# Interface substitutions in a minibinder against an MBL fold metallo-hydrolase

The target was an MBL fold metallo-hydrolase: MQGYPNSGSPDAKRPEDRLPEDVTYLRTKISNVVMIGLPDKSGWVLVDAGMPGSAAKILKAARDYFGLEKPSAILLTHGHFDHVGSLQDLLELLPDVPVYAHELELPFLTGRADYPPGDPTVGGGLMAASAPLYPNKGIDLGRRILALPADGSVPFLPQWRWLHTPGHSEGHISLFRSADGTLVAGDAFITVKQESALAVLTQRREIHGPPTYFTPNWEAARTSVARLAALRPTSAVTGHGEPMAGTELTQGLERLSHDFDKVAVPASGRYVDSAHIDPTQ

The starting binder had the sequence: VDEELREFIAILMDFAEYYGGTEIEYDEEEDTIEIRIYKDGYVYRFIVDKEFNLLDFKIYPEGEEDEQ

Predicted starting complex, target first:
Amino acid sequence: MQGYPNSGSPDAKRPEDRLPEDVTYLRTKISNVVMIGLPDKSGWVLVDAGMPGSAAKILKAARDYFGLEKPSAILLTHGHFDHVGSLQDLLELLPDVPVYAHELELPFLTGRADYPPGDPTVGGGLMAASAPLYPNKGIDLGRRILALPADGSVPFLPQWRWLHTPGHSEGHISLFRSADGTLVAGDAFITVKQESALAVLTQRREIHGPPTYFTPNWEAARTSVARLAALRPTSAVTGHGEPMAGTELTQGLERLSHDFDKVAVPASGRYVDSAHIDPTQ
Amino acid sequence: VDEELREFIAILMDFAEYYGGTEIEYDEEEDTIEIRIYKDGYVYRFIVDKEFNLLDFKIYPEGEEDEQ
Repeated sequence: MQGYPNSGSPDAKRPEDRLPEDVTYLRTKISNVVMIGLPDKSGWVLVDAGMPGSAAKILKAARDYFGLEKPSAILLTHGHFDHVGSLQDLLELLPDVPVYAHELELPFLTGRADYPPGDPTVGGGLMAASAPLYPNKGIDLGRRILALPADGSVPFLPQWRWLHTPGHSEGHISLFRSADGTLVAGDAFITVKQESALAVLTQRREIHGPPTYFTPNWEAARTSVARLAALRPTSAVTGHGEPMAGTELTQGLERLSHDFDKVAVPASGRYVDSAHIDPTQ
Repeated sequence: VDEELREFIAILMDFAEYYGGTEIEYDEEEDTIEIRIYKDGYVYRFIVDKEFNLLDFKIYPEGEEDEQ
């Protein structure tokens, strides 16, 4: 059912990969934001803030889809530049909206730390080769950033739980709603080969490990993917690529988890040593 | 000239509010595209084919553009 008319809603979803009615995504060039809520003015939550320069696009989509521009909260899966790029612009326009992230992500969001730099040597394509051009500096949100509740609850989303899914970043989180099996993965795994510029520009679908050039801890990433696969989600939206559902998702995640070191971890790179298992150890 | 190339460059320029410039050259003989991005005194040079497969990548200081 591709090609639905655009009536001012977020980008059209592929029919075979439908998310629940209250979960929508918006592509901001190379990354996704997720918007959770019904188009009935009862409220909605923004997950991530996308690429720089996307604030107006996000707010227009909110007005068109929800009839309500202001979210109840902004949740961050992690603070890489392509997921918080419009955050400071959004916060200037939304002065009373709380922002939440995992406590382990806070150093990168409060000016105390920078992310490890991108690794252009991991292979896979032009996006990976361009990694030295990507910002790895943290941002400073001051008092605007709050830690997620330690009990796994998600503010304003009582049916959802956050899961600590580290590897891609130290405080990376995913969101899961067990009632219908809906997963917001962030970058714990993605649905496009992010290393390849052509794949990104065409949104070529594949279950894929976290973007390799910005993943510093492959052992944690492996464990996180295994945990998400064990949930057997019925549908997923990720930080990069189109949503997936059903058997394609379930079998793709099982294969990714089972073969993680072979298919997700690059053969070499500055961060790869933590992922190799030496038989003599 | 290629719309995919323009879109890729636009994505890169979204990060680089302070990039020093971008040069794009088409090599008709090799049927390749050379992209040079200038940042912080360095040149990031990419050579790609028309399908955006990476054929070569180098980083070198600006002013040392002799390609041996």

Every judgment of binding came from a predicted interface, so structures and outcomes alike were computed, not measured.

## The binder's strands and adjoining loop

The first candidate changed L to Y at binder position 54, in a loop, and F to L at position 57, in strand 4. The starting design had no reliable placement on the target, so its contacts were unknown. The prediction marked this candidate as probably a worse binder. It too lacked a dependable pose, leaving the decline unexplained, and the start remained the working design.

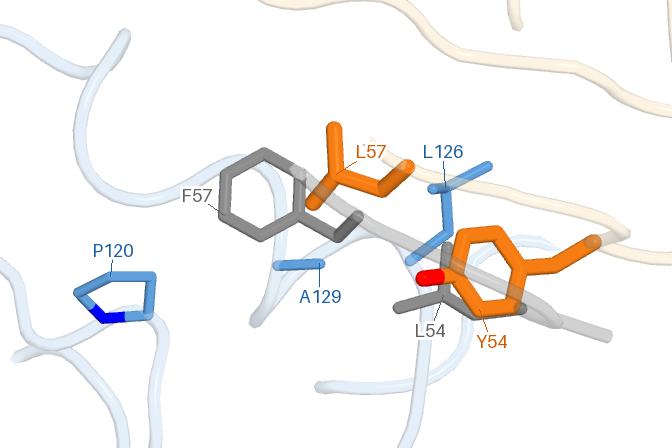
L to Y at position 54 and F to L at position 57, with old side chains gray, new ones orange, and target P120, L126 and A129 blue. Only one of the repeated predictions is pictured each time, with dashes for its possible hydrogen bonds; the description keeps to bonds found in a majority of the models.

The second candidate changed V to M at position 48, in strand 3, and F to Y at loop position 52, both without known partners. Its predicted binding outlook was likely negative. No trustworthy pose emerged to suggest why, and the pair was dropped.

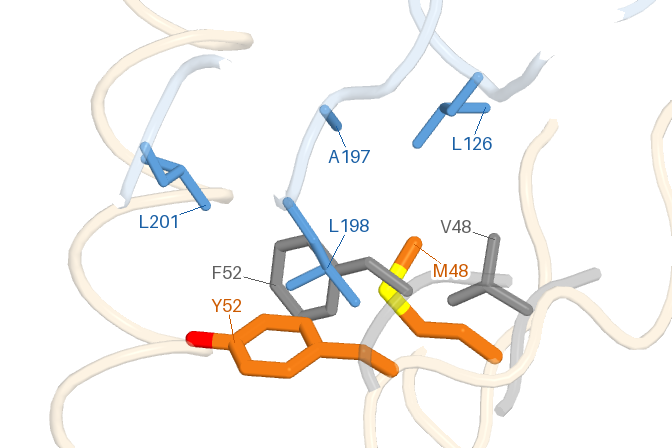
V to M at position 48 and F to Y at position 52, with target L126, A197, L198 and L201.

Next came F to A at position 8, in helix 1, and F to Y at position 46, in strand 3, again with no contacts to consult. According to the model, binding was left about the same. The placement stayed uncertain, and neither substitution was kept.

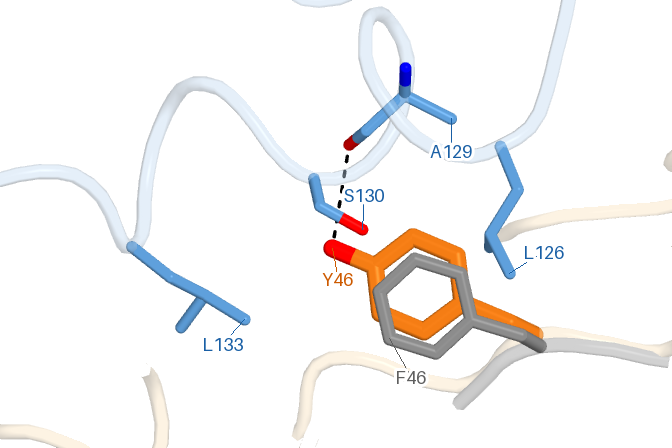
F to Y at position 46, with target L126, A129, S130 and L133.

## Along the binder's helix

The fourth candidate changed E to R at position 4 and F to I at position 15, helix residues with no assignable partners. The modelled interface was plausibly more stable, and this became the working design. A pose could now be read: binder R4 lay against target L198, and binder I15 against target F81 and Y134. The compact isoleucine may have fitted those aromatic rings better than phenylalanine, though neither substitution was tested alone.

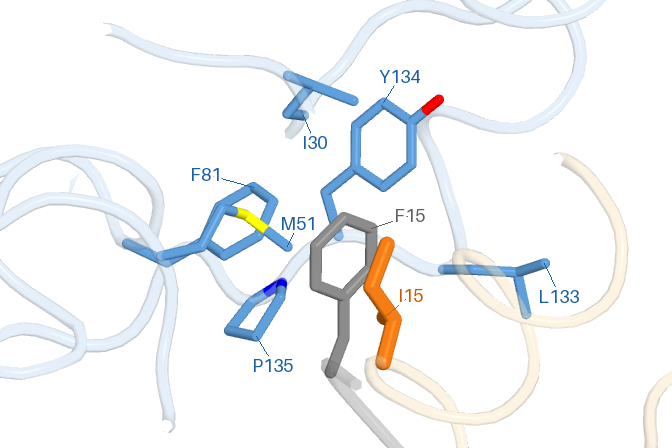
F to I at position 15, with target I30, M51, F81, L133, Y134 and P135.

The substitution of D to A at position 14 removed a carboxylate that grazed target K29. In the prediction, the binder appeared to hold the target less tightly. Its pose became unreliable, suggesting that even loose attraction to the lysine had helped orient the helix. Aspartate was retained.

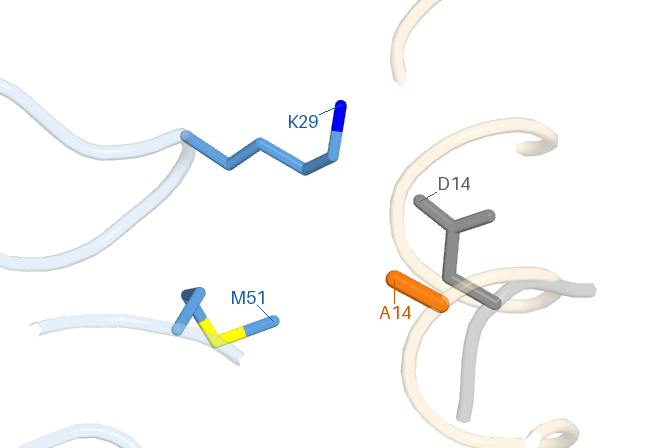
D to A at position 14, with target K29 and M51.

Another candidate changed A to D at position 10, where alanine had no consistent contact with the target. This variant was computed to bind better and became the working design. The aspartate found no steady partner either, so the contacts did not explain the gain.

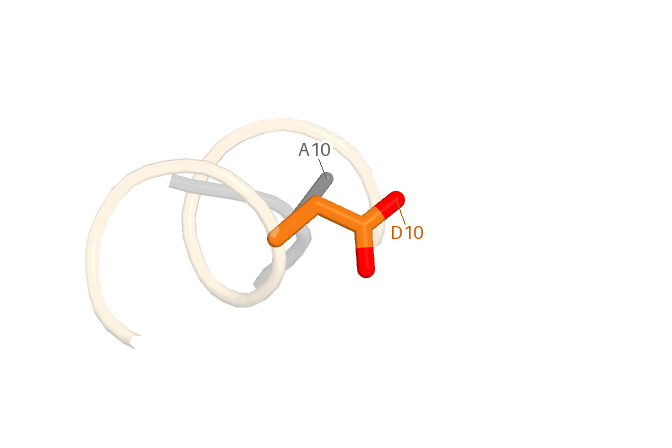
A to D at position 10, with no target residue near enough to draw.

## Around target K29 and L126 to S130

The seventh candidate combined I to R at position 11 with F to H at position 46. The isoleucine had rested against target K29 and I30, and the phenylalanine against target L126, A129 and S130. The prediction labelled it probably a far worse binder, and it was discarded. No reliable pose survived. Arginine may have been repelled by the lysine, or histidine may have been too polar for a largely hydrophobic patch.

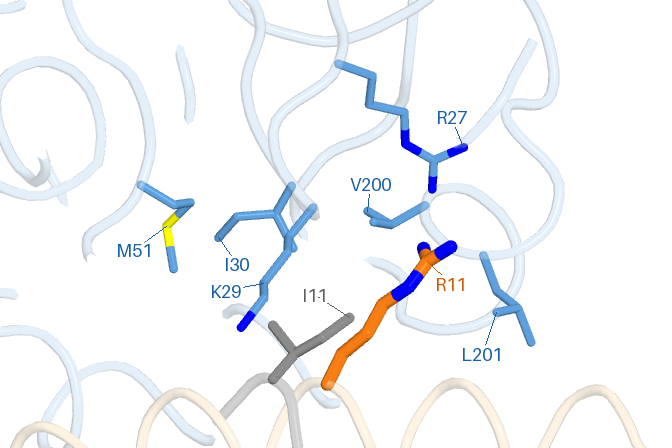
I to R at position 11, with target R27, K29, I30, M51, V200 and L201.

The next paired V to Y at position 48, which had touched target L126, with F to Y at position 52, which had touched target L198 and L201. The computed binding outlook was likely strongly negative, and the working design stood. The binder could no longer be placed with confidence, perhaps because the added bulk and hydroxyl groups suited these leucines poorly.

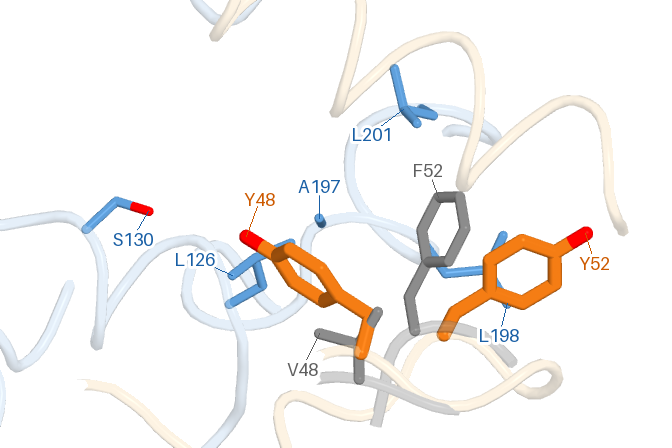
V to Y at position 48 and F to Y at position 52, laid onto the earlier design's pose, with target L126, S130, A197, L198 and L201.

The ninth candidate changed E to Q at loop position 17, which had brushed target P52, and F to Y at position 46, which had covered target L126, A129 and S130. The model indicated a strengthened interface, and both substitutions were carried forward. Binder Q17 still only brushed the proline, whereas binder Y46 kept the ring's packing and added a hydrogen bond to the backbone of target A129. That bond was a plausible contributor, although removing the charge at position 17 might also have mattered. The same tyrosine had brought no gain in the starting design, when paired with alanine at position 8.

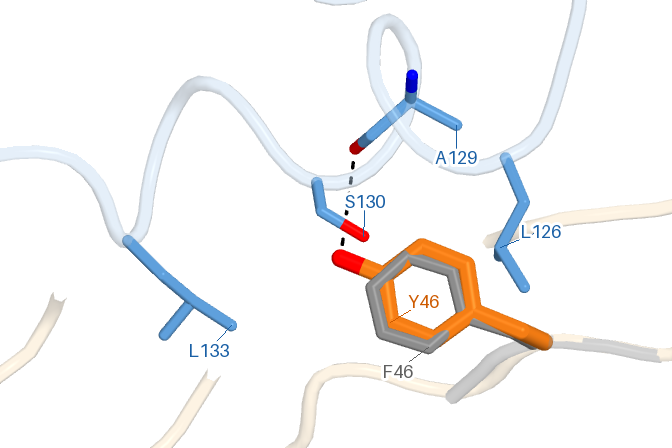
F to Y at position 46, with target L126, A129, S130 and L133.

A further candidate changed D to N at position 14 and Y to W at position 46. The aspartate had by then formed a salt bridge with target K29, and the tyrosine held the contacts just described. The modelled interface was plausibly much less stable, and neither change was kept. Binder N14 touched target K29 and hydrogen-bonded to the backbone of target P52, but lacked the salt bridge. Binder W46 preserved the tyrosine's contacts and reached target L133, while binder L54 and F57 lost target G125 and A129, respectively. The missing charge, or displacement by the larger ring, could have been responsible.

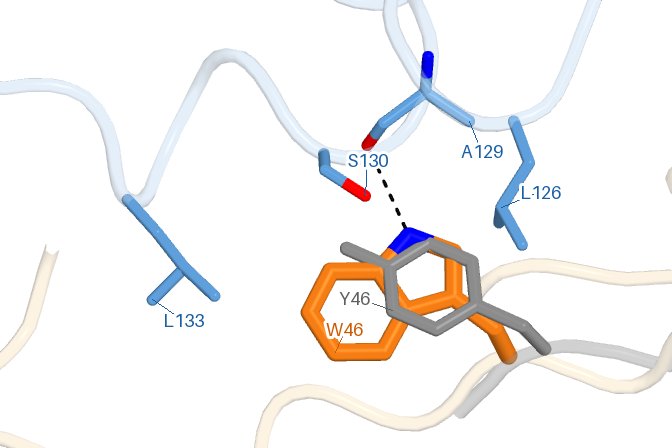
Y to W at position 46, with target L126, A129, S130 and L133.

## Around target L133, Y134 and L201

The eleventh candidate changed F to V at position 52, which had lain against target L198 and L201, and L to Q at position 54, which had covered target G125. As modelled, the binder appeared to bind far less tightly, and the pair was rejected. Neither new side chain held a steady contact, and the hydrogen bond from binder Y46 disappeared amid other rearrangements. Although binder I15 gained target L133 and binder Y18 gained target P52 and P135, this apparently could not replace the loop's hydrophobic packing.

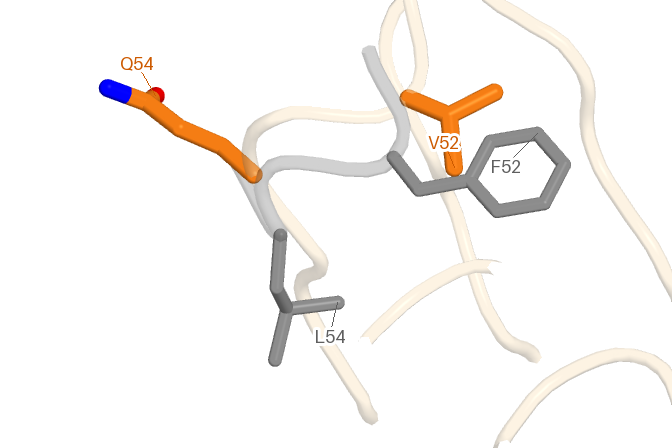
F to V at position 52 and L to Q at position 54, with the old binder laid onto the new pose and no target residue near enough to draw.

Next, L to Y at position 12, which had contacted target S130 and Y134, accompanied Y to F at position 46, which had bonded to target A129. This variant was predicted to bind far worse and was set aside. Binder Y12 hydrogen-bonded to target S130 but left target Y134, binder F46 kept its packing without the backbone bond, and binder L54 lost target G125. The result was consistent with a useful hydroxyl at position 46, though crowding at position 12 was also possible.

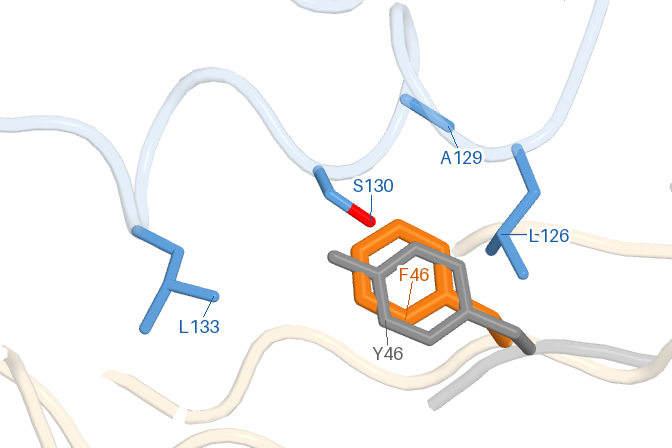
Y to F at position 46, with target L126, A129, S130 and L133.

The substitution of A to F at position 16 enlarged a helix residue that had only skimmed target L133. The prediction classed this as probably a worse binder, so alanine stayed. Binder F16 and I37 both settled against target L133, but binder L12 lost target S130. The ring may have gained local packing at the expense of the helix's overall fit.

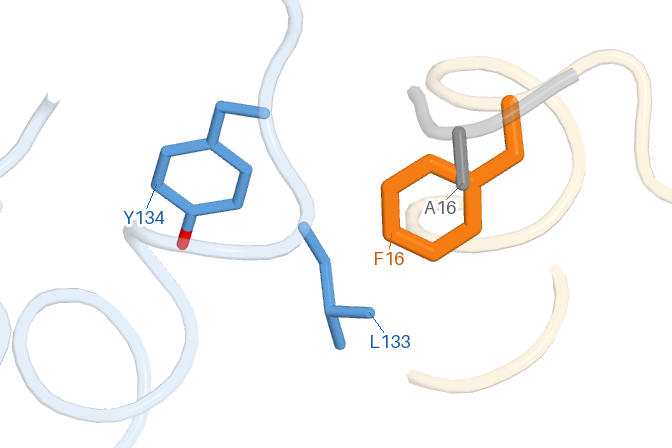
A to F at position 16, with target L133 and Y134.

The fourteenth candidate changed F to L at position 8, where the ring had met target L126, M127 and A197. Its predicted binding outlook was likely positive, and it became the working design. The leucine exchanged target M127 for L201, and binder I15, A16 and Q17 came to rest against target I30, L133 and P52, respectively. Binder L12, I15 and V48 lost contact with target S130, M51 and L126, respectively. The smaller side chain probably let the helix seat more favorably.

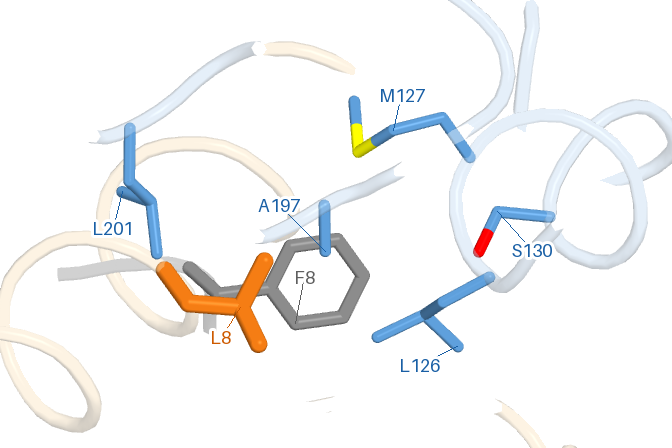
F to L at position 8, with target L126, M127, S130, A197 and L201.

Another candidate combined I to Q at position 15, which had contacted target I30, F81 and Y134, with Q to G at position 17, which had contacted target P52. The model reported a weakened interface, and the working design was unchanged. Binder Q15 kept the same neighbors, but binder G17 lost the proline. Contacts gained elsewhere, including a hydrogen bond from binder K39 to the backbone of target L133, did not compensate. Burying a polar amide, or loosening the loop with glycine, may have been costly.

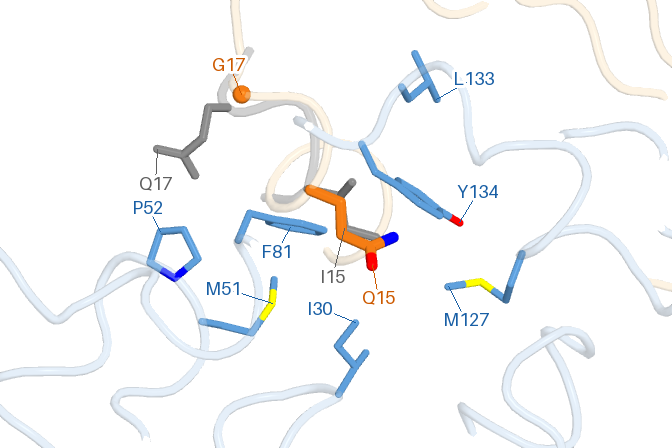
I to Q at position 15 and Q to G at position 17, with target I30, M51, P52, F81, M127, L133 and Y134.

## The interface as a whole

The best design, predicted to bind far better than the start and with a confident interface, carried the new residues R4, L8, D10, I15, Q17 and Y46: VDERLRELIDILMDIAQYYGGTEIEYDEEEDTIEIRIYKDGYVYRYIVDKEFNLLDFKIYPEGEEDEQ

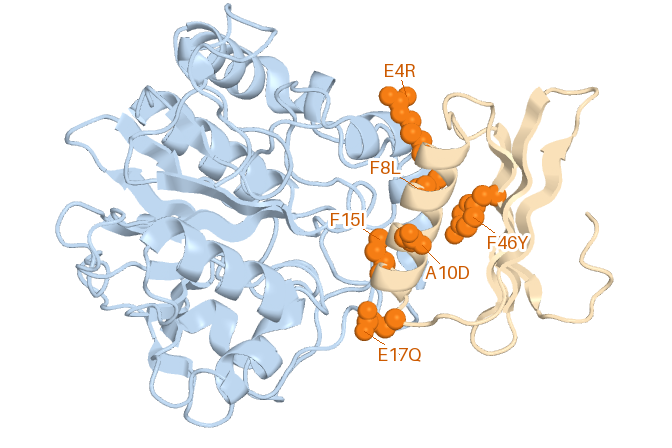
The final complex, with the target pale blue, the binder pale orange, and side chains differing from the start as orange spheres.

On the binder's helix, the predictions favored aliphatic side chains: L8 against target L126, A197 and L201, I11 against target I30, and I15 against target I30, F81 and Y134. They also favored an acid at position 14 for target K29 and a small residue at position 16 beside target L133. In the strands and loop, they favored binder Y46 for its packing and its bond to target A129, with hydrophobic binder F52, L54 and F57 against target L201, G125 and P120, respectively. Binder Y44 and I59 covered target L133 and P132 but were never varied.

The predictions disfavored losing the charge at position 14 or adding an aromatic ring at position 16. With less certainty, because the substitutions came in pairs, they also disfavored extra bulk at positions 12, 46 and 48, a shorter side chain at position 52, and more polar residues at positions 11, 15, 52 and 54.